The target is the copper-sensing transcriptional repressor CsoR, from the Terrabacteria group.

Target sequence: MKKECQNCTRSKHRTEAEKKALIRRLRIISGQINGIEQMIVNDRYCDDVLIQISSTTNALKSLGNEILKSHMKTCMIKDIKDEKYEVVDDIIDLFSKLK

Starting nanobody, numbered sequentially along the chain: EVQLVESGGGLVQAGGSLRLSCAASGFTLEDSNMYWYRQAPGKEREWVAAIDFDGEAVYADSVKGRFTISRDNSKNTVYLQMNSLKPEDTAVYYCNVWDFSDYERPFDYWGQGTQVTVSS

Predicted starting complex, target first:
């Protein structure tokens, strides 16, 4: 049974700098997807398309890792300090989703 | 005017090293992915290395451990450090850059290439 984090808000406040950095990365990833579309329309070689897909996948995983890192610093570290050690299994589960 | 200019090619003995540069002008590399390709005579162009906007690098198996791609956004330049060169590395090397600063209309650019010749 998964326990809800009682000390976490329903939303996370991000500084304007944090938002800007995350949104920039997401917009570049959007550009990579549009580039893959252009490659397909223009009959680019499979290798080019697959390398771009691989790069796009890695960029999205890196964004996920950054969001997870922020979550660990705010919510999960607080739970560990409060001796709510069951959060460790939650962290392991989140890591498996980014694989 | 947008340009990519490769430099650093030349003749080198097997086991030697070269450093290729690809300098961009007319746009900035900050929001870009950068790629090195090579083409040997009579062969298809093949991918060699890539570095993304975050600085994450990946390599073709044939060059892993010998080649290093890097970027310097302040100099608007991407590099390929080539060590332990083999005659099989002989090719024209091309820089390819995808610019994502306008994410709705991304665009790529190619350099004209620089010759690398590795003699035994």
């Amino acid at each position: 049974m998964k326990k809800e984090c009682q000390n976490c808000t329903r939303s996370k406040h991000r500084t304007e700098a944090e938002k800007k950095a995350l949104i920039r990365r997401l917009r570049i990833i959007s550009g990579q997807i549009n580039g893959i579309e252009q490659m397909i329309v223009n009959d680019r070689y499979c290798d080019d398309v697959l390398i771009q897909i691989s790069s796009t996948t890695n960029a999205l995983k890196s964004l996920g890792n950054e969001i997870l890192k922020s979550h660990m610093k705010t919510c999960m570290i607080k739970d560990i300090k409060d001796e709510k050690y069951e959060v460790v299994d939650d962290i392991i589960d989140l890591f498996s989703k980014l694989k | 005017e947008v340009q990519l200019v490769e430099s650093g090619g030349g003749l080198v003995q097997a086991g030697g090293s070269l450093r290729l540069s690809c300098a961009a002008s007319g746009f900035t590399l900050e929001d870009s992915n950068m790629y090195w390709y090579r083409q040997a005579p009579g062969k298809e162009r093949e991918w060699v290395a890539a570095i993304d906007f975050d600085g994450e690098a990946v390599y073709a198996d044939s060059v892993k451990g010998r080649f290093t791609i890097s970027r310097d956004n302040s100099k608007n330049t991407v590099y390929l450090q080539m060590n332990s060169l083999k005659p099989e590395d002989t090719a024209v090397y091309y820089c390819n850059v995808w610019d994502f600063s306008d994410y709705e209309r991304p665009f790529d650019y190619w350099g004209q290439g620089t010759q690398v010749t590795v003699s035994s």

Every structure here is modelled, and each gain, loss or tie is a computed estimate rather than a measurement.

## Mutant 1: P106→N

P106→N in the binder's CDR3 gives a large predicted loss. The proline packs against target N34 while its backbone hydrogen-bonds to Q38, but the mutant cannot be placed reliably. Proline restricts backbone motion, so its ring may help hold the loop in shape.

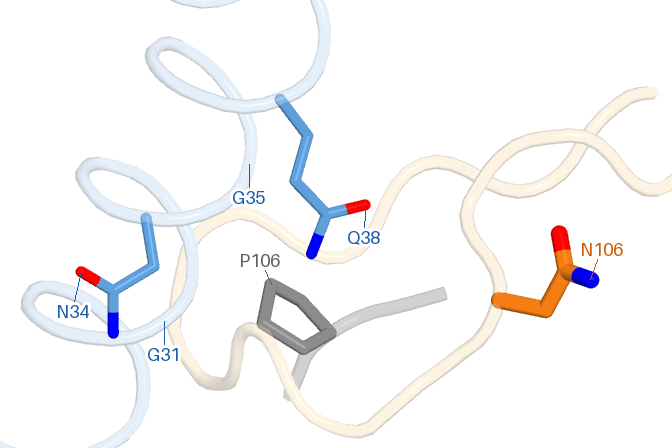
P106→N overlaid on the parent's pose near target N34 and Q38, with the old side chain gray, the new one orange and target residues blue. Dashes in these pictures mark polar contacts in a single prediction; some don't hold up in repeat predictions, and the text doesn't count them.

## Mutant 2: F100→Y

F100→Y, also in CDR3, is superior by the score and becomes the parent. The ring still lies against target I28, G31 and Q32, and its new hydroxyl can account for an added hydrogen bond to target Q52. Elsewhere, binder Y35 gains a hydrogen bond to target S55 and binder W98 packs against target Q52, while binder Y37 loses its hydrogen bond to target D48. Adding a polar group without sacrificing packing probably explains the gain.

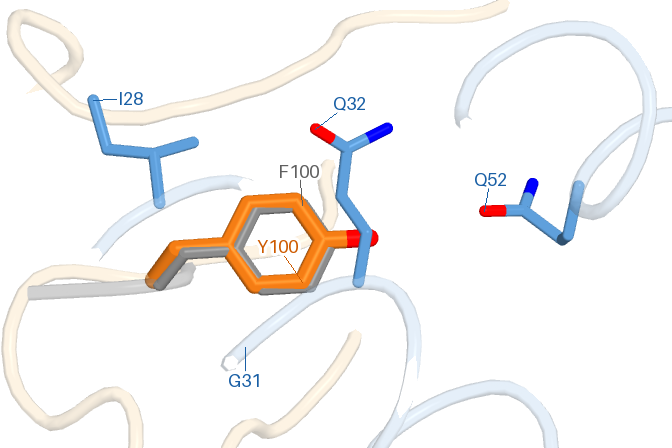
F100→Y with target I28, G31, Q32 and Q52.

## Mutant 3: D54→N

A large predicted loss follows D54→N in CDR2. The aspartate forms a salt bridge with target R25, and without it no dependable pose emerges. Asparagine is almost the same size but neutral, which points to charge as the important property.

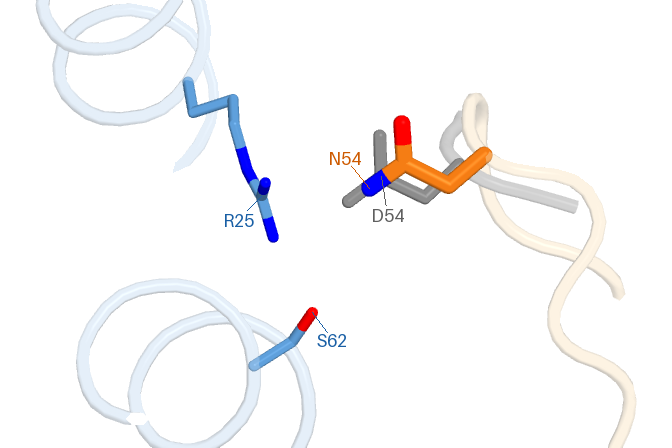
D54→N on the parent's pose, beside target R25 and S62.

## Mutant 4: D108→E

D108→E in CDR3 brings a predicted gain and is carried forward. Both acids form a salt bridge with R44, in a target loop. The contact itself is the same, though glutamate's extra methylene may let the charges meet more comfortably.

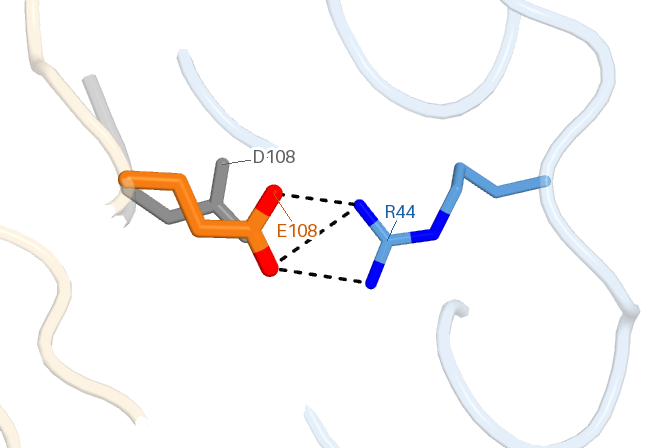
D108→E beside target R44.

## Mutant 5: D31→T/Y100→D

D31→T/Y100→D is far inferior by the score, and its placement is uncertain. In the parent, D31 in CDR1 pairs with target R24 and packs against I28, while Y100 covers target I28, G31 and Q32. One replacement removes a charge and the other puts an acid where a ring was. Either could be responsible.

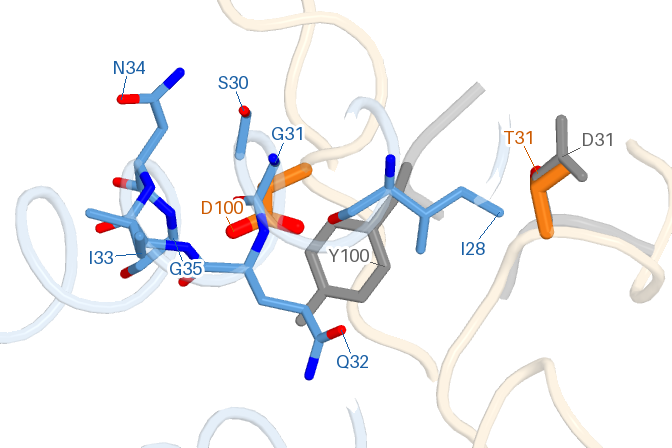
D31→T/Y100→D on the parent's pose, near target I28, G31 and Q32.

## Mutant 6: E104→T/E108→Q

The CDR3 pair E104→T/E108→Q yields a predicted loss. Binder position 104 only grazes target N34 with either side chain, whereas at 108 the salt bridge to target R44 becomes a hydrogen bond. The lost charge pairing is the likelier cause, although this mutant cannot separate the two replacements.

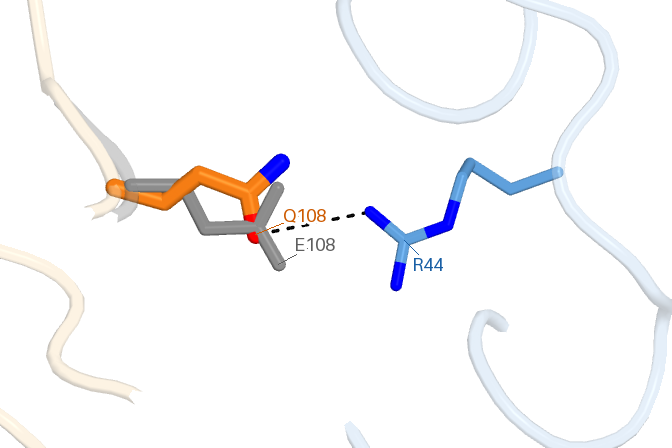
E108→Q beside target R44.

## Mutant 7: F53→I

With F53→I in CDR2, the predicted loss is large. Phenylalanine rests against target R25 and I28, and the isoleucine mutant has no trustworthy pose. Being hydrophobic seems insufficient here: a shorter, branched side chain may not span the surface that a flat ring covers.

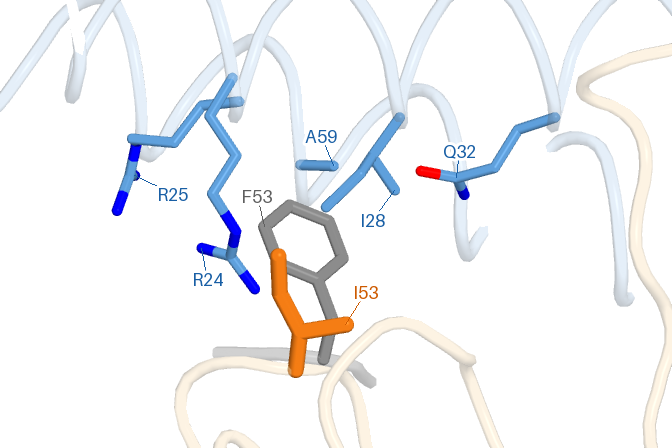
F53→I on the parent's pose, near target R25, I28 and A59.

## Mutant 8: Y103→I

Y103→I in CDR3 is about level with the parent and is not kept. Isoleucine gives up a hydrogen bond to target R27 but still packs against it, adds packing on G31 and preserves the backbone hydrogen bond to N34. Binder D54 and P106 also gain packing, on target R25 and Q38 respectively. These additions may offset the lost bond.

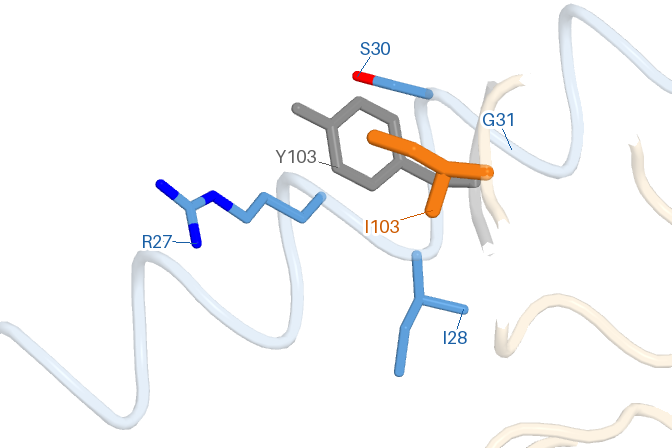
Y103→I with target R27, I28, S30 and G31.

## Mutant 9: P106→A

P106→A is inferior by the score. Proline's packing on target N34 and backbone hydrogen bond to Q38 give way to glancing contacts with G31, G35 and Q38. Alanine does less harm than asparagine, but both results suggest that the ring positions this stretch of CDR3.

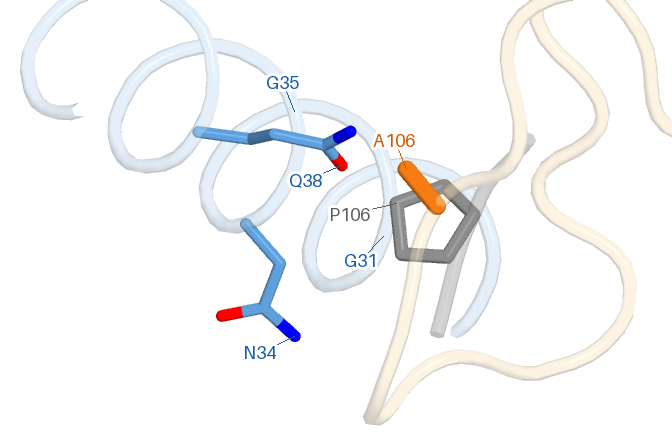
P106→A with target G31, N34, G35 and Q38.

## Mutant 10: N33→L/E108→D

N33→L/E108→D produces a large predicted loss and no credible pose. In the parent, N33 in CDR1 just brushes target Q32 and S55, and E108 pairs with target R44. Aspartate made that same salt bridge earlier, so suspicion falls on leucine beside polar target residues, though it is not tested alone.

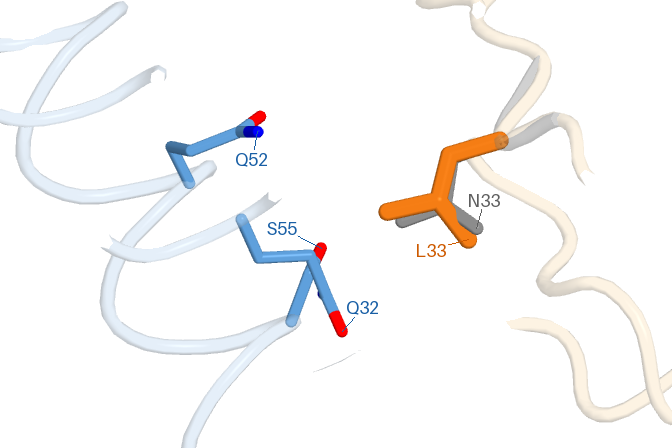
N33→L near target Q32, Q52 and S55.

## Mutant 11: Y100→R

Y100→R ranks far below the parent, a large predicted loss. Tyrosine packs on target I28, G31 and Q32 and hydrogen-bonds to target Q52, while the arginine mutant cannot be positioned with confidence. Glycine leaves an open patch on a helix, which probably suits a flat ring better than a flexible, charged chain.

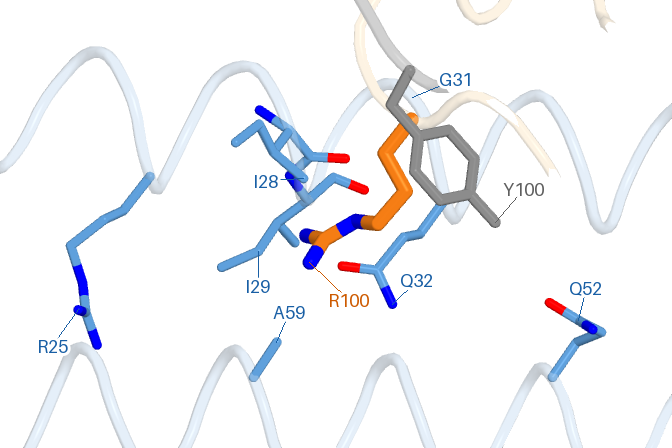
Y100→R on the parent's pose, near target I28, G31, Q32 and Q52.

## Mutant 12: E104→D

E104→D in CDR3 is far inferior by the score. Both acids make only marginal contact with target N34, so the contacts do not explain the result. Even a replacement that preserves charge can be costly.

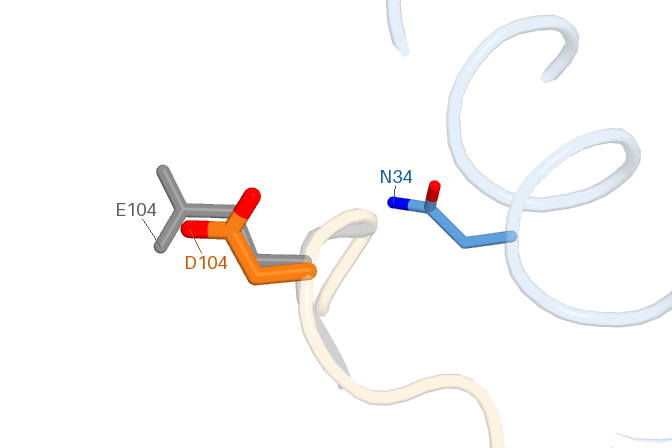
E104→D beside target N34.

## Mutant 13: R105→M

Next door, R105→M causes a large predicted loss and leaves the pose unresolved. The arginine scarcely reaches target Q38, so there is little direct contact to lose. A hydrophobic side chain may be unsuited to this part of the loop.

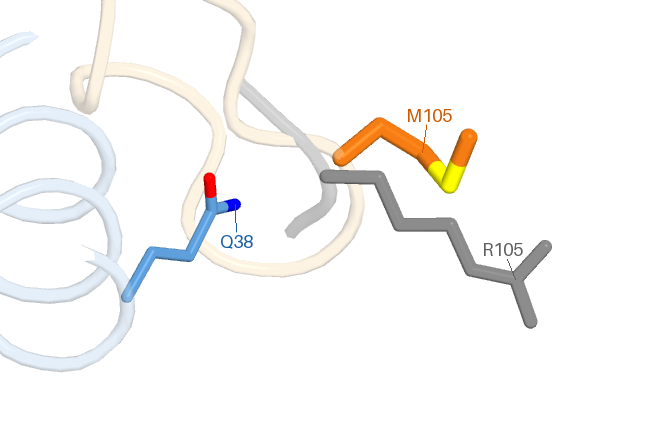
R105→M on the parent's pose, beside target Q38.

## Mutant 14: E108→Q

On its own, E108→Q gives a predicted loss. The salt bridge with target R44 again becomes a hydrogen bond. Because glutamine has nearly the same reach as glutamate, this implicates the charge, and it could account for mutant 6 without any contribution from E104→T.

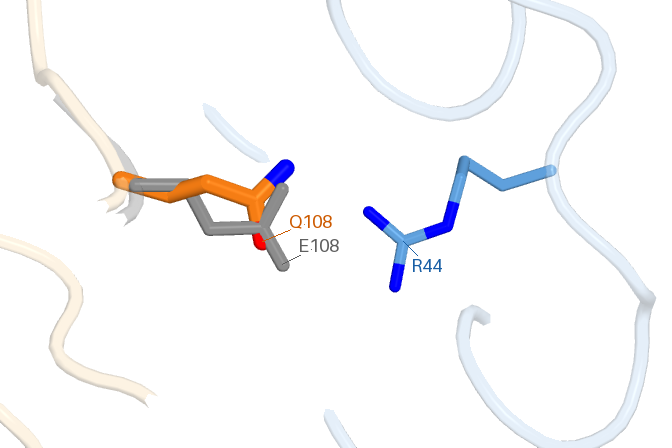
The single replacement E108→Q with target R44.

## Mutant 15: D31→G

D31→G is much inferior by the score, with no reliable placement. Glycine has no side chain to replace aspartate's salt bridge to target R24 or its packing on I28, and it may also loosen CDR1. Both mutants lacking this acid fare badly, consistent with an anchoring role.

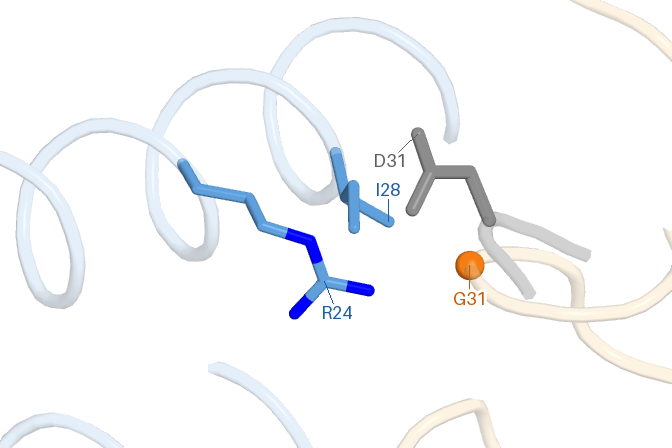
D31→G on the parent's pose, near target R24 and I28.

## Mutant 16: W98→T

For W98→T in CDR3, the result is a large predicted loss. Tryptophan lies against target G35 and M39, and the mutant finds no convincing pose. Threonine is probably too small to fill the space over the glycine and reach the methionine.

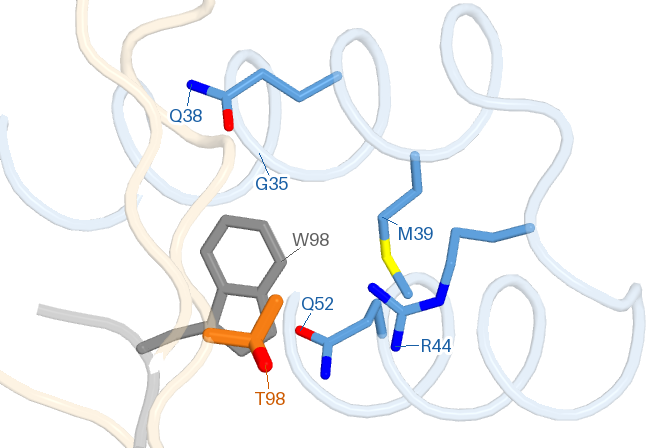
W98→T on the parent's pose, near target G35, M39 and Q52.

## Mutant 17: M34→S/D52→Q

M34→S/D52→Q earns a predicted gain and becomes the parent. Binder position 34, in CDR1, makes no lasting target contact before or after. In CDR2, the aspartate also makes none, but the longer, neutral glutamine packs against target S55. That contact is a plausible explanation, yet an indirect effect of the serine cannot be excluded.

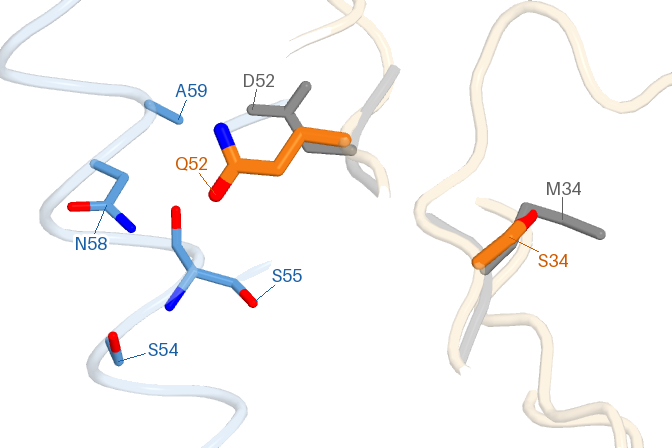
M34→S/D52→Q with target S54, S55, N58 and A59.

## Mutant 18: E30→D

E30→D in CDR1 is essentially neutral by the score, so glutamate stays. Both residues hydrogen-bond to target R24 through the backbone, which is probably why shortening the side chain matters little.

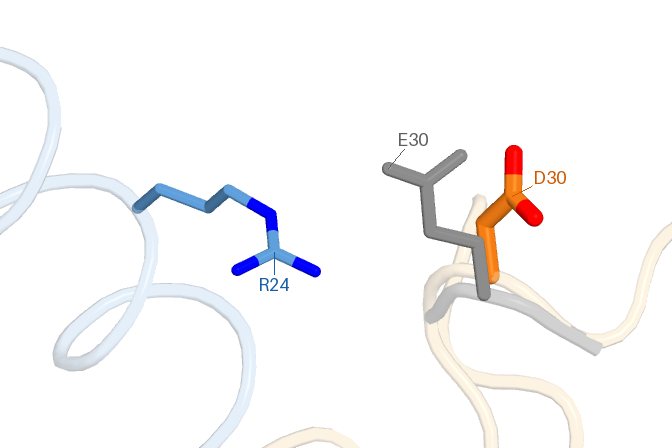
E30→D beside target R24.

## Mutant 19: R105→D

R105→D makes no appreciable predicted difference and is not adopted. Aspartate, like arginine, only skims target Q38. Since reversing the charge is tolerated and methionine is not, this position may need polarity rather than a particular charge.

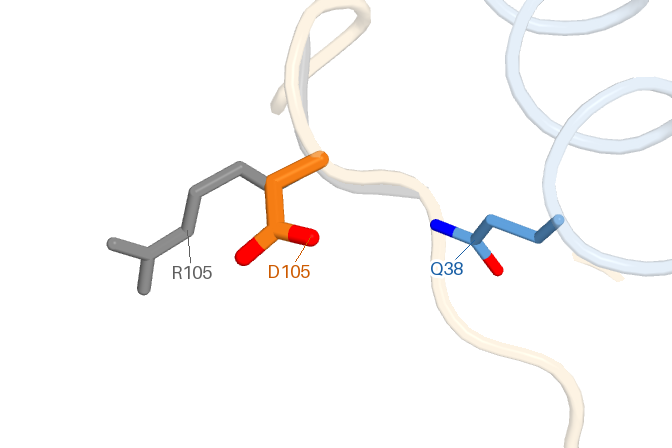
R105→D beside target Q38.

## What the predictions favor

The best design is mutant 17, which carries M34→S/D52→Q/F100→Y/D108→E. It is far superior to the start by the score, although its modelled interface is only moderately confident.

Final sequence: EVQLVESGGGLVQAGGSLRLSCAASGFTLEDSNSYWYRQAPGKEREWVAAIQFDGEAVYADSVKGRFTISRDNSKNTVYLQMNSLKPEDTAVYYCNVWDYSDYERPFEYWGQGTQVTVSS

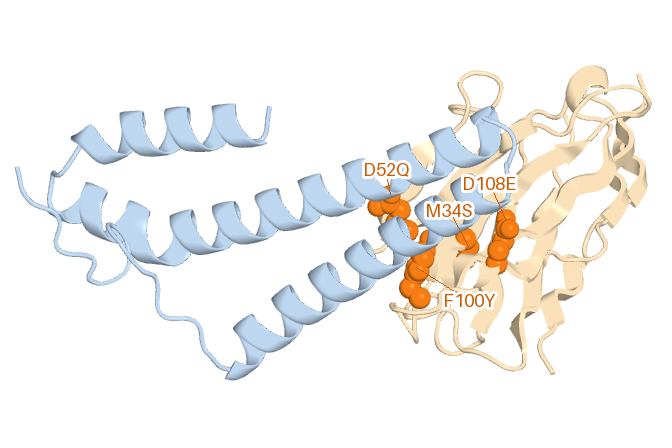
The final complex, with the target pale blue, the binder pale orange and the side chains that differ from the start as orange spheres.

The predictions favor acids facing the target's arginines: binder D31 for R24, D54 for R25 and E108 for R44, where glutamate outperforms aspartate. They also favor rings along the target helix, with binder F53 on R25 and I28, Y100 on I28, G31 and Q32, W98 on G35 and M39, and P106 on N34.

Around target I51, Q52 and S55, the final model uses binder Y35, W47 and Q52, the last introduced together with S34. In the framework, binder R45 pairs with target D48 but sits near the like charge of R44. Of these supporting positions, none is tested by a single replacement.

There is some latitude at binder positions 30, 103 and 105, which accept aspartate, isoleucine and aspartate respectively. The predictions argue against neutralizing the salt-bridging acids, shrinking the aromatic side chains at 53 and 98, placing a charge at 100 or replacing P106. Light contact is no guarantee of tolerance either, as E104→D and R105→M both bring large predicted losses.